# Design review: a minibinder against apolipoprotein D

The starting design is a 65-residue helical minibinder that sits against strands and loops of apolipoprotein D from Thoracicalcarea.

Starting design: LVKPGMTDEEQTAAYVKKANELLDMFSDESIKAQVREKLKTHPDSMLKGFAAAIVNKLGFAKDFG

Target: MTDYDRFTFTMLSTLLTVCGLVASGMAACPDIPALDVFDAAQYIGHWYEIQKYPLFGENSDTCGQANYTAEADGSISLVNRGIKPDGSLDFITGTAVAKDPAHPAELTVHFDQGSVGAYNVIRTDYTASALVYSCVNVLGIKFEYAWFLSREPTMDQAVQDEYIKILSDAGSDISRLEVTLQNCGNLF

Modelled complex:
Amino acid sequence: MTDYDRFTFTMLSTLLTVCGLVASGMAACPDIPALDVFDAAQYIGHWYEIQKYPLFGENSDTCGQANYTAEADGSISLVNRGIKPDGSLDFITGTAVAKDPAHPAELTVHFDQGSVGAYNVIRTDYTASALVYSCVNVLGIKFEYAWFLSREPTMDQAVQDEYIKILSDAGSDISRLEVTLQNCGNLF
Amino acid sequence: LVKPGMTDEEQTAAYVKKANELLDMFSDESIKAQVREKLKTHPDSMLKGFAAAIVNKLGFAKDFG
Repeated sequence: MTDYDRFTFTMLSTLLTVCGLVASGMAACPDIPALDVFDAAQYIGHWYEIQKYPLFGENSDTCGQANYTAEADGSISLVNRGIKPDGSLDFITGTAVAKDPAHPAELTVHFDQGSVGAYNVIRTDYTASALVYSCVNVLGIKFEYAWFLSREPTMDQAVQDEYIKILSDAGSDISRLEVTLQNCGNLF
Repeated sequence: LVKPGMTDEEQTAAYVKKANELLDMFSDESIKAQVREKLKTHPDSMLKGFAAAIVNKLGFAKDFG
């Protein structure tokens, strides 16, 4: 059984040029490098979701927010909150860890409910904003996530334009971005 | 989702069922159509792995918000 989240297809080649051979272009994940230097201790605390690639539309929570806490073992404990479509508070917990210390901004999130995925910090100044991105190809189907996070319920438009340009220049479909209105107050 | 004692066929059916339940809530119609087609046509030897990956990716998106 081949690993569906990597280029493990022996018939498609594992050479550095293999992405070009999958090349009808839009099915491949964009190459958006995470930060080379990342200080998790400065990244912790409260974040508001400002924009994202929505996956569940009308079934999604609103007012998405997160709170991150450093753990003694070097992992990050995370709590996500939002308002469900029925108006009740949602509450999801998990742990983030950098599996490869050479790539400290490439985190793996394990939600306590069982799901696992990538959390790559592309940009942050730690005190105001962050761009988070994840993309995986599962047998030709691209699953792509992006989040604009802010320490405040709003984000400077110039910063949002910078993040949009990073995504667009890499070939990500920015028409998928939707604004998350933060009109619920702090959920923590 | 998978219980001790389940056969490979039972595990596959459980993952396919869960994948379709999550897809019903998913908003991207192109991805839904592609996943549904692969769930119908994928060779049995790889179907469980594919369905499990779909459950994880849609579950991750749901859990993340």

The binder's third helix lies along the target's strands, meeting Phe111, Phe143, Tyr145 and Trp147. Its second helix covers target Ile141, and the preceding loop meets target Leu55 and Phe56.

All structures, and all gains, losses and neutral effects, are computed rather than measured. Each candidate adds one mutation to the best design so far, and a mutation is carried forward only where stated. Mutated residues are the binder's, and their contact partners are the target's.

## Leucine 58 to methionine

Leu58, in the third helix, rests on target Phe143. As a result of the change to methionine, predicted affinity is lost. The candidate cannot be placed reliably, so contacts offer no explanation.

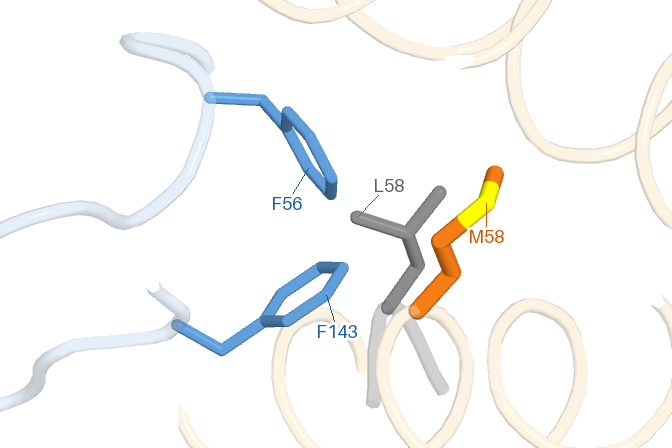
Leucine 58 (gray) to methionine (orange), with target Phe56 and Phe143 (blue). Only one of the repeated predictions is pictured each time, with dashes for its possible hydrogen bonds; some don't hold up in repeat predictions, and the text doesn't count them.

## Lysine 57 to glutamine

Neighboring Lys57 touches target Val136, Val138 and Phe143, and its backbone hydrogen-bonds to Tyr145. There is reason to expect that glutamine makes binding much stronger, and it is kept. Gln57 gives up Val138 but adds a side-chain hydrogen bond to Tyr145. A neutral amide probably suits this largely nonpolar patch better than a charge, which is costly to pull out of water.

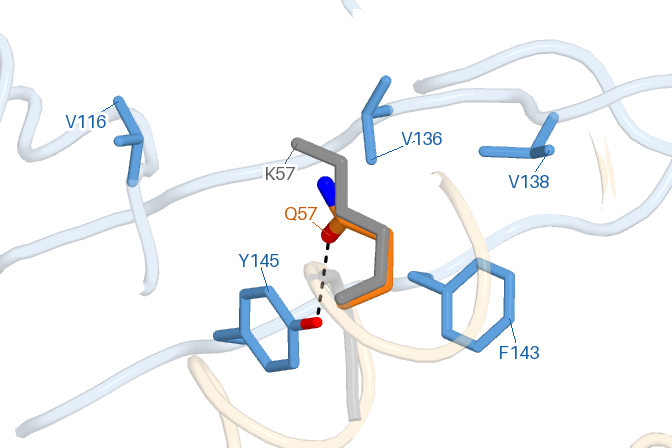
Lysine 57 to glutamine, with target Val136, Val138, Phe143 and Tyr145.

## Isoleucine 54 to leucine

Ile54, in the third helix, lies against target Phe143. Note on leucine here: predicted binding goes down. Leu54 still reaches Phe143, but binder Ile31 loses target Ile141 and Phe143, suggesting that the different branching disturbs nearby packing.

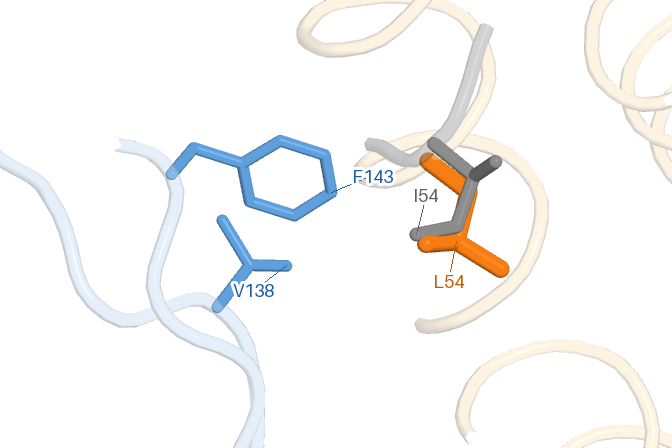
Isoleucine 54 to leucine, with target Val138 and Phe143.

## Asparagine 56 to tyrosine

Asn56, in the third helix, hydrogen-bonds to the backbone of target Val116. Tyrosine is expected to weaken the complex. Its ring only grazes Ser115, probably a poor exchange for the lost bond.

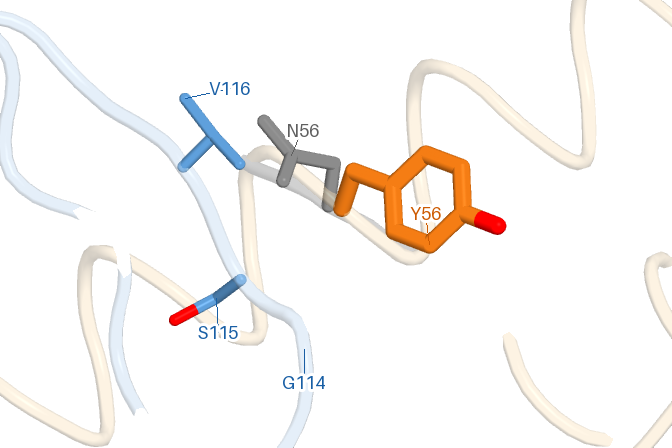
Asparagine 56 to tyrosine, with target Gly114, Ser115 and Val116.

## Phenylalanine 64 to methionine

Phe64 ends the third helix among target Val109, Phe111, Tyr119 and Trp147. With methionine, predicted affinity is gained, and the mutation is carried forward. Met64 retains the three aromatic partners, although both it and binder Phe60 lose Val109. A flexible side chain may fit among these rings more comfortably than another rigid ring.

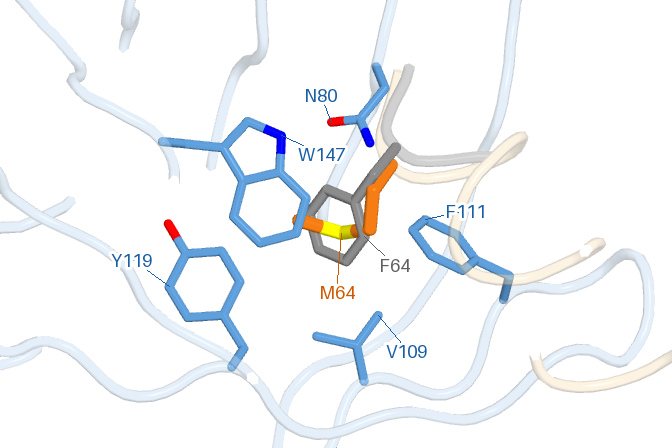
Phenylalanine 64 to methionine, with target Val109, Phe111, Tyr119 and Trp147.

## Glycine 65 to arginine

The terminal Gly65 hydrogen-bonds through its backbone to target Lys52. There is reason to expect that arginine makes binding neither stronger nor weaker. Arg65 trades that bond for salt bridges with target Asp61 and Asp90, whose benefit may be offset by the cost of ordering a long side chain.

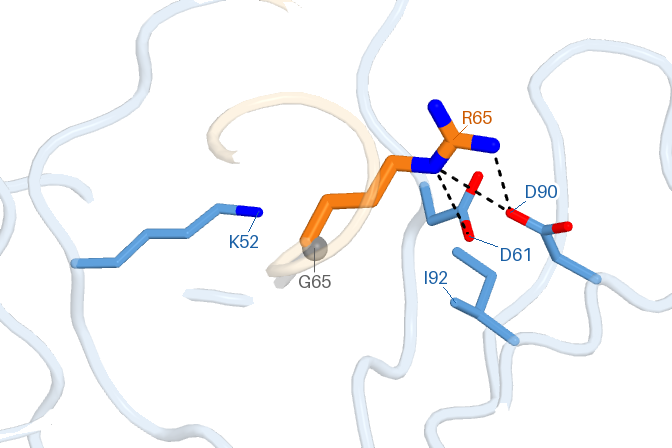
Glycine 65 to arginine, with target Lys52, Asp61 and Asp90.

## Asparagine 56 to tyrosine, alongside Met64

With binder Met64 in place, Asn56 still bonds to the backbone of target Val116. Note on tyrosine in this setting: computed binding goes down. The ring now rests on Gly114, but both tyrosine candidates lack the hydrogen bond, the likely common cause.

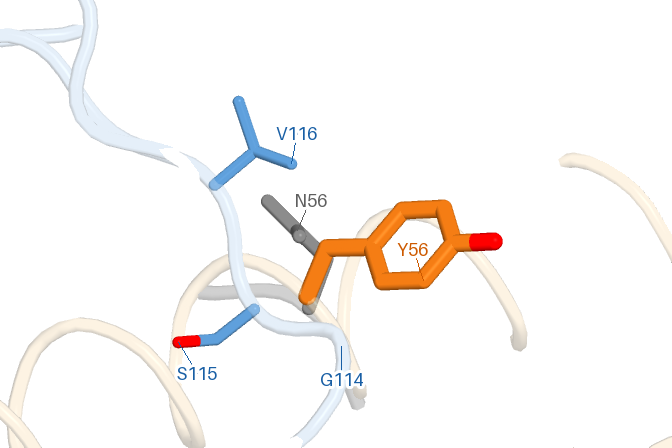
Asparagine 56 to tyrosine, with target Gly114, Ser115 and Val116.

## Aspartate 63 to tryptophan

Asp63, late in the third helix, touches target Ile92 and Phe111 and hydrogen-bonds to Ser115 and, through its backbone, Asn80. Tryptophan is expected to weaken the complex. Trp63 additionally reaches Asp90 and Phe91 but loses the Ser115 bond, for which extra bulk apparently does not compensate.

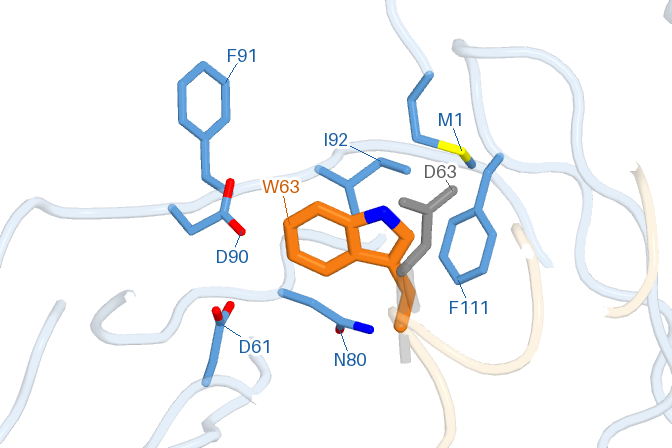
Aspartate 63 to tryptophan, with the old binder overlaid on the new pose, near target Asn80, Asp90, Phe91, Ile92 and Phe111.

## Methionine 25 to lysine

Met25, in the first helix, contacts target Phe56 and Asn59. As a result of the change to lysine, predicted affinity is neither gained nor lost. Lys25 preserves the Phe56 contact and a backbone hydrogen bond to Asn59, which may be all this position needs.

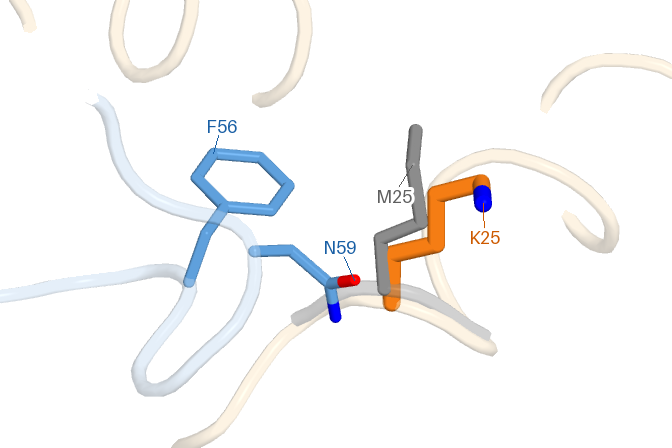
Methionine 25 to lysine, with target Phe56 and Asn59.

## Lysine 38 to arginine

Lys38, in the second helix, touches target Ile141 and hydrogen-bonds to the backbone of Leu139. There is reason to expect similar binding with arginine. Arg38 keeps the bond and shifts its packing to Leu139, apparently an even trade.

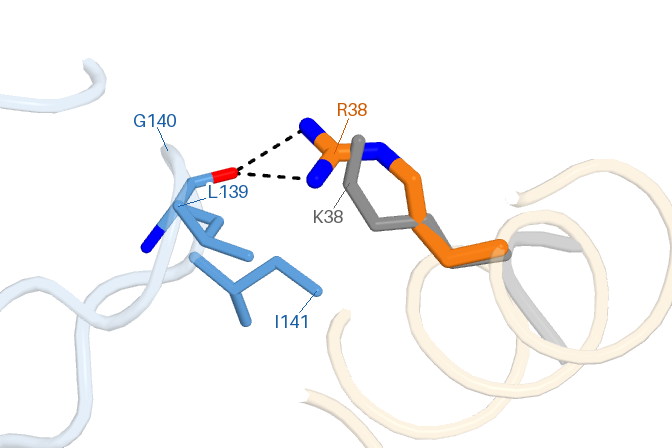
Lysine 38 to arginine, with target Leu139, Gly140 and Ile141.

## Aspartate 28 to isoleucine

Asp28, in the loop after the first helix, only brushes target Leu55. Note on isoleucine here: modelled binding stays put. Ile28 settles against Leu55, while binder Lys38 loses its bond to target Leu139, so the effects may cancel.

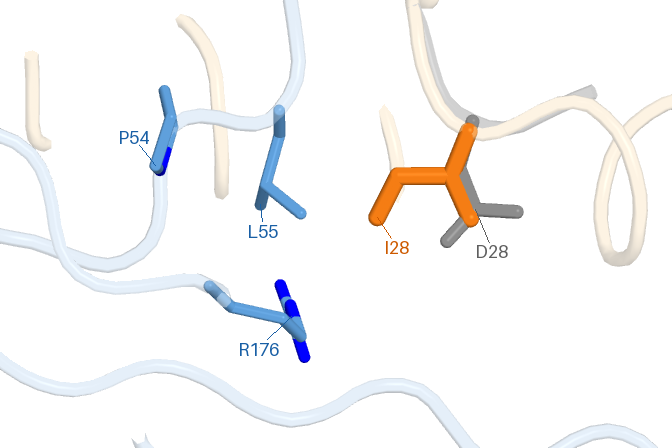
Aspartate 28 to isoleucine, with target Pro54, Leu55 and Arg176.

## Histidine 42 to leucine

His42, in the loop after the second helix, scarcely reaches target Leu139. Leucine is expected to strengthen the complex, and it is kept. Binder Leu42, Lys38 and Met46 now all press against Leu139. This nonpolar cluster plausibly outweighs the hydrogen bond that Lys38 loses.

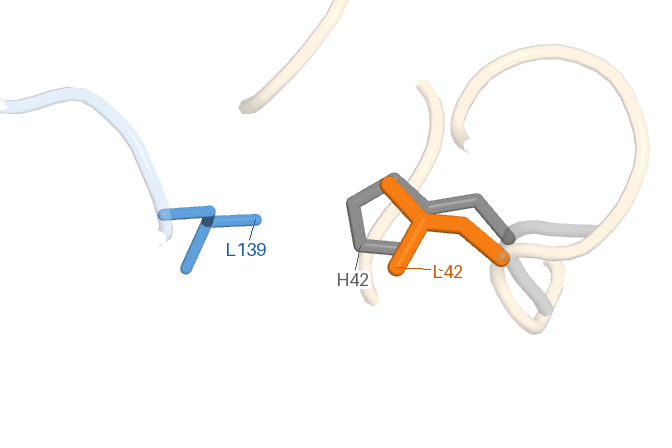
Histidine 42 to leucine, with target Leu139.

## Leucine 58 to methionine, alongside Leu42, Gln57 and Met64

In the best design so far, Leu58 only skims target Phe56 and Phe143. With methionine, predicted affinity is neither gained nor lost. Met58 is equally peripheral, and the contrast with its earlier loss suggests that its effect depends on the surrounding sequence.

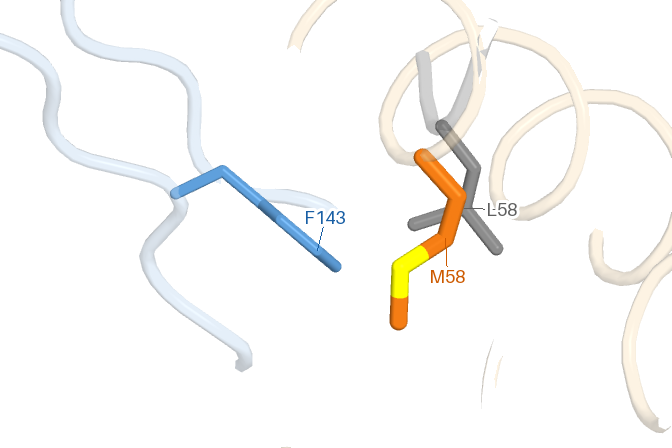
Leucine 58 to methionine, with target Phe143.

## Glycine 65 to glutamate

Gly65 still offers target Lys52 a backbone hydrogen bond. There is reason to expect that glutamate leaves binding about the same. Glu65 forms a salt bridge with Lys52 and hydrogen bonds to Ser60 and the Asp61 backbone, but repulsion from Asp61's negative charge may cancel these gains.

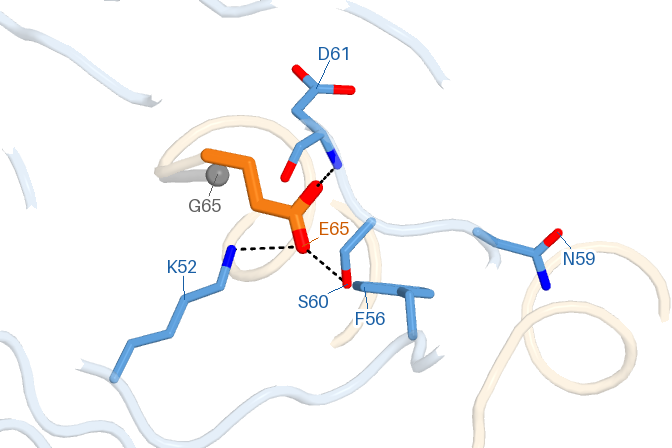
Glycine 65 to glutamate, with target Lys52, Ser60 and Asp61.

## Phenylalanine 26 to valine

Phe26, just past the first helix, lies against target Leu55 and Phe56. Note on valine here: predicted binding goes up, and the mutation is carried forward. Val26 keeps both partners, while binder Ile31 and Lys38 lose target Ile141. These contacts do not explain the gain, though a smaller side chain may fit more easily.

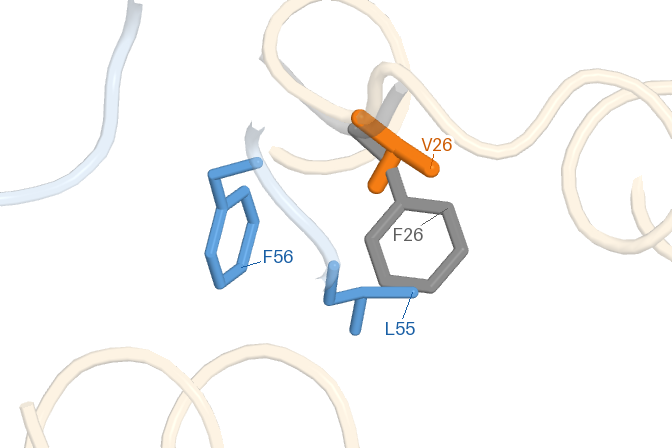
Phenylalanine 26 to valine, with target Leu55 and Phe56.

## Aspartate 63 to histidine

Asp63 still touches target Ile92 and Phe111 and bonds to Asn80 and Ser115. Histidine is expected to leave the complex about as stable. His63 retains all four partners and adds Gln113. Unlike tryptophan, it keeps the Ser115 bond, which suggests that hydrogen bonding matters more here than negative charge.

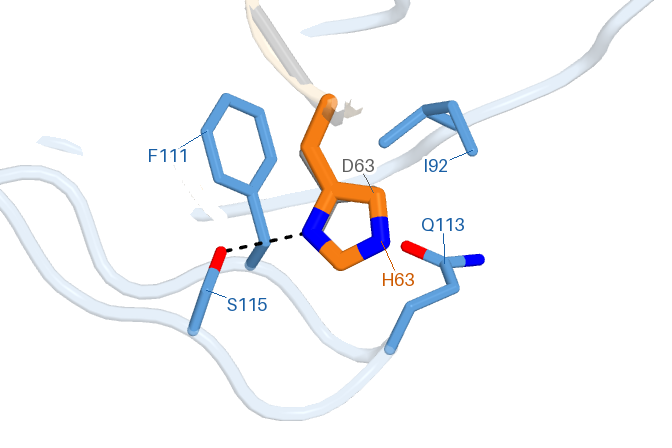
Aspartate 63 to histidine, with target Ile92, Phe111, Gln113 and Ser115.

## Phenylalanine 60 to glutamate

Phe60, in the third helix, nestles among target Phe111, Val116, Gly117 and Tyr145. As a result of the change to glutamate, predicted affinity is lost. Glu60 gives up those contacts and sits near the like charge of Asp90, and both changes probably contribute.

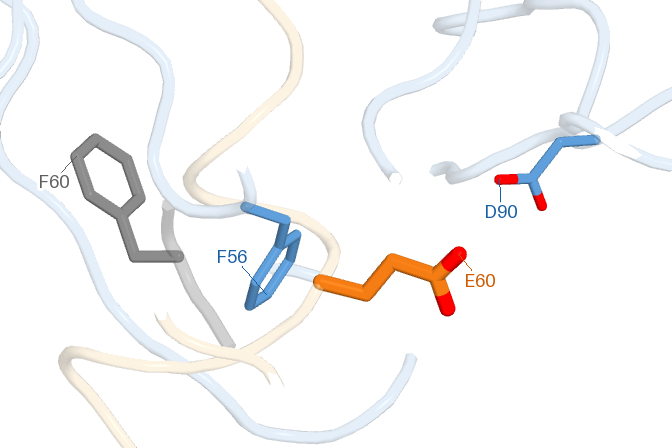
Phenylalanine 60 to glutamate, with the old binder overlaid on the new pose, near target Phe56 and Asp90.

## Valine 35 to phenylalanine

Val35, in the second helix, rests on target Ile141. There is reason to expect that phenylalanine makes binding much weaker. Phe35 reaches both Ile141 and Phe143, but binder Ile31, Gln34 and Lys38 lose target Phe143, Ile141 and Leu139, respectively. The ring probably crowds its neighbors off the surface.

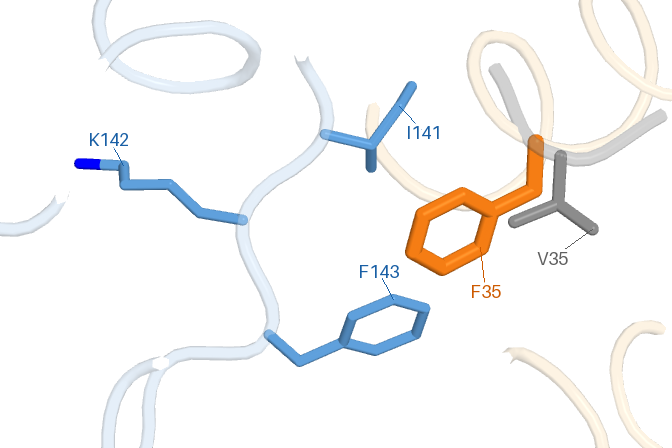
Valine 35 to phenylalanine, with target Ile141, Lys142 and Phe143.

## Val26, Leu42, Gln57 and Met64 together

The best design overall combines phenylalanine 26 to valine, histidine 42 to leucine, lysine 57 to glutamine and phenylalanine 64 to methionine. It is predicted to bind much more strongly than the starting design, and its interface is modelled with confidence.

Final design: LVKPGMTDEEQTAAYVKKANELLDMVSDESIKAQVREKLKTLPDSMLKGFAAAIVNQLGFAKDMG

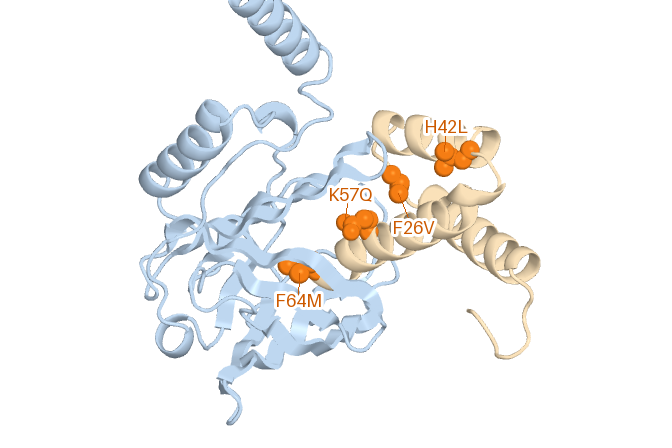
The final complex, with the target pale blue, the binder pale orange and the mutated side chains as orange spheres.

## What this target wants from a binder

The predictions favor a third helix that combines nonpolar packing with well-placed hydrogen bonds. Binder Phe60 and the flexible Met64 meet the aromatic surface around target Phe111. Neutral amides at binder positions 56 and 57 bond to the target's Val116 backbone and Tyr145, and either aspartate or histidine at 63 reaches target Ser115.

Elsewhere, they favor modest aliphatic side chains: valine at 26 against target Leu55 and Phe56, valine at 35 against Ile141, leucine at 42 against Leu139, and isoleucine at 54 against Phe143. Binder positions 25, 28, 38 and 65 tolerate the replacements tried without benefit, even where salt bridges form.

The predictions argue against large rings at binder positions 35 and 56, tryptophan at 63 and a negative charge at 60. Even conservative mutations need care, since methionine at 58 is neutral at best and leucine at 54 lowers predicted affinity.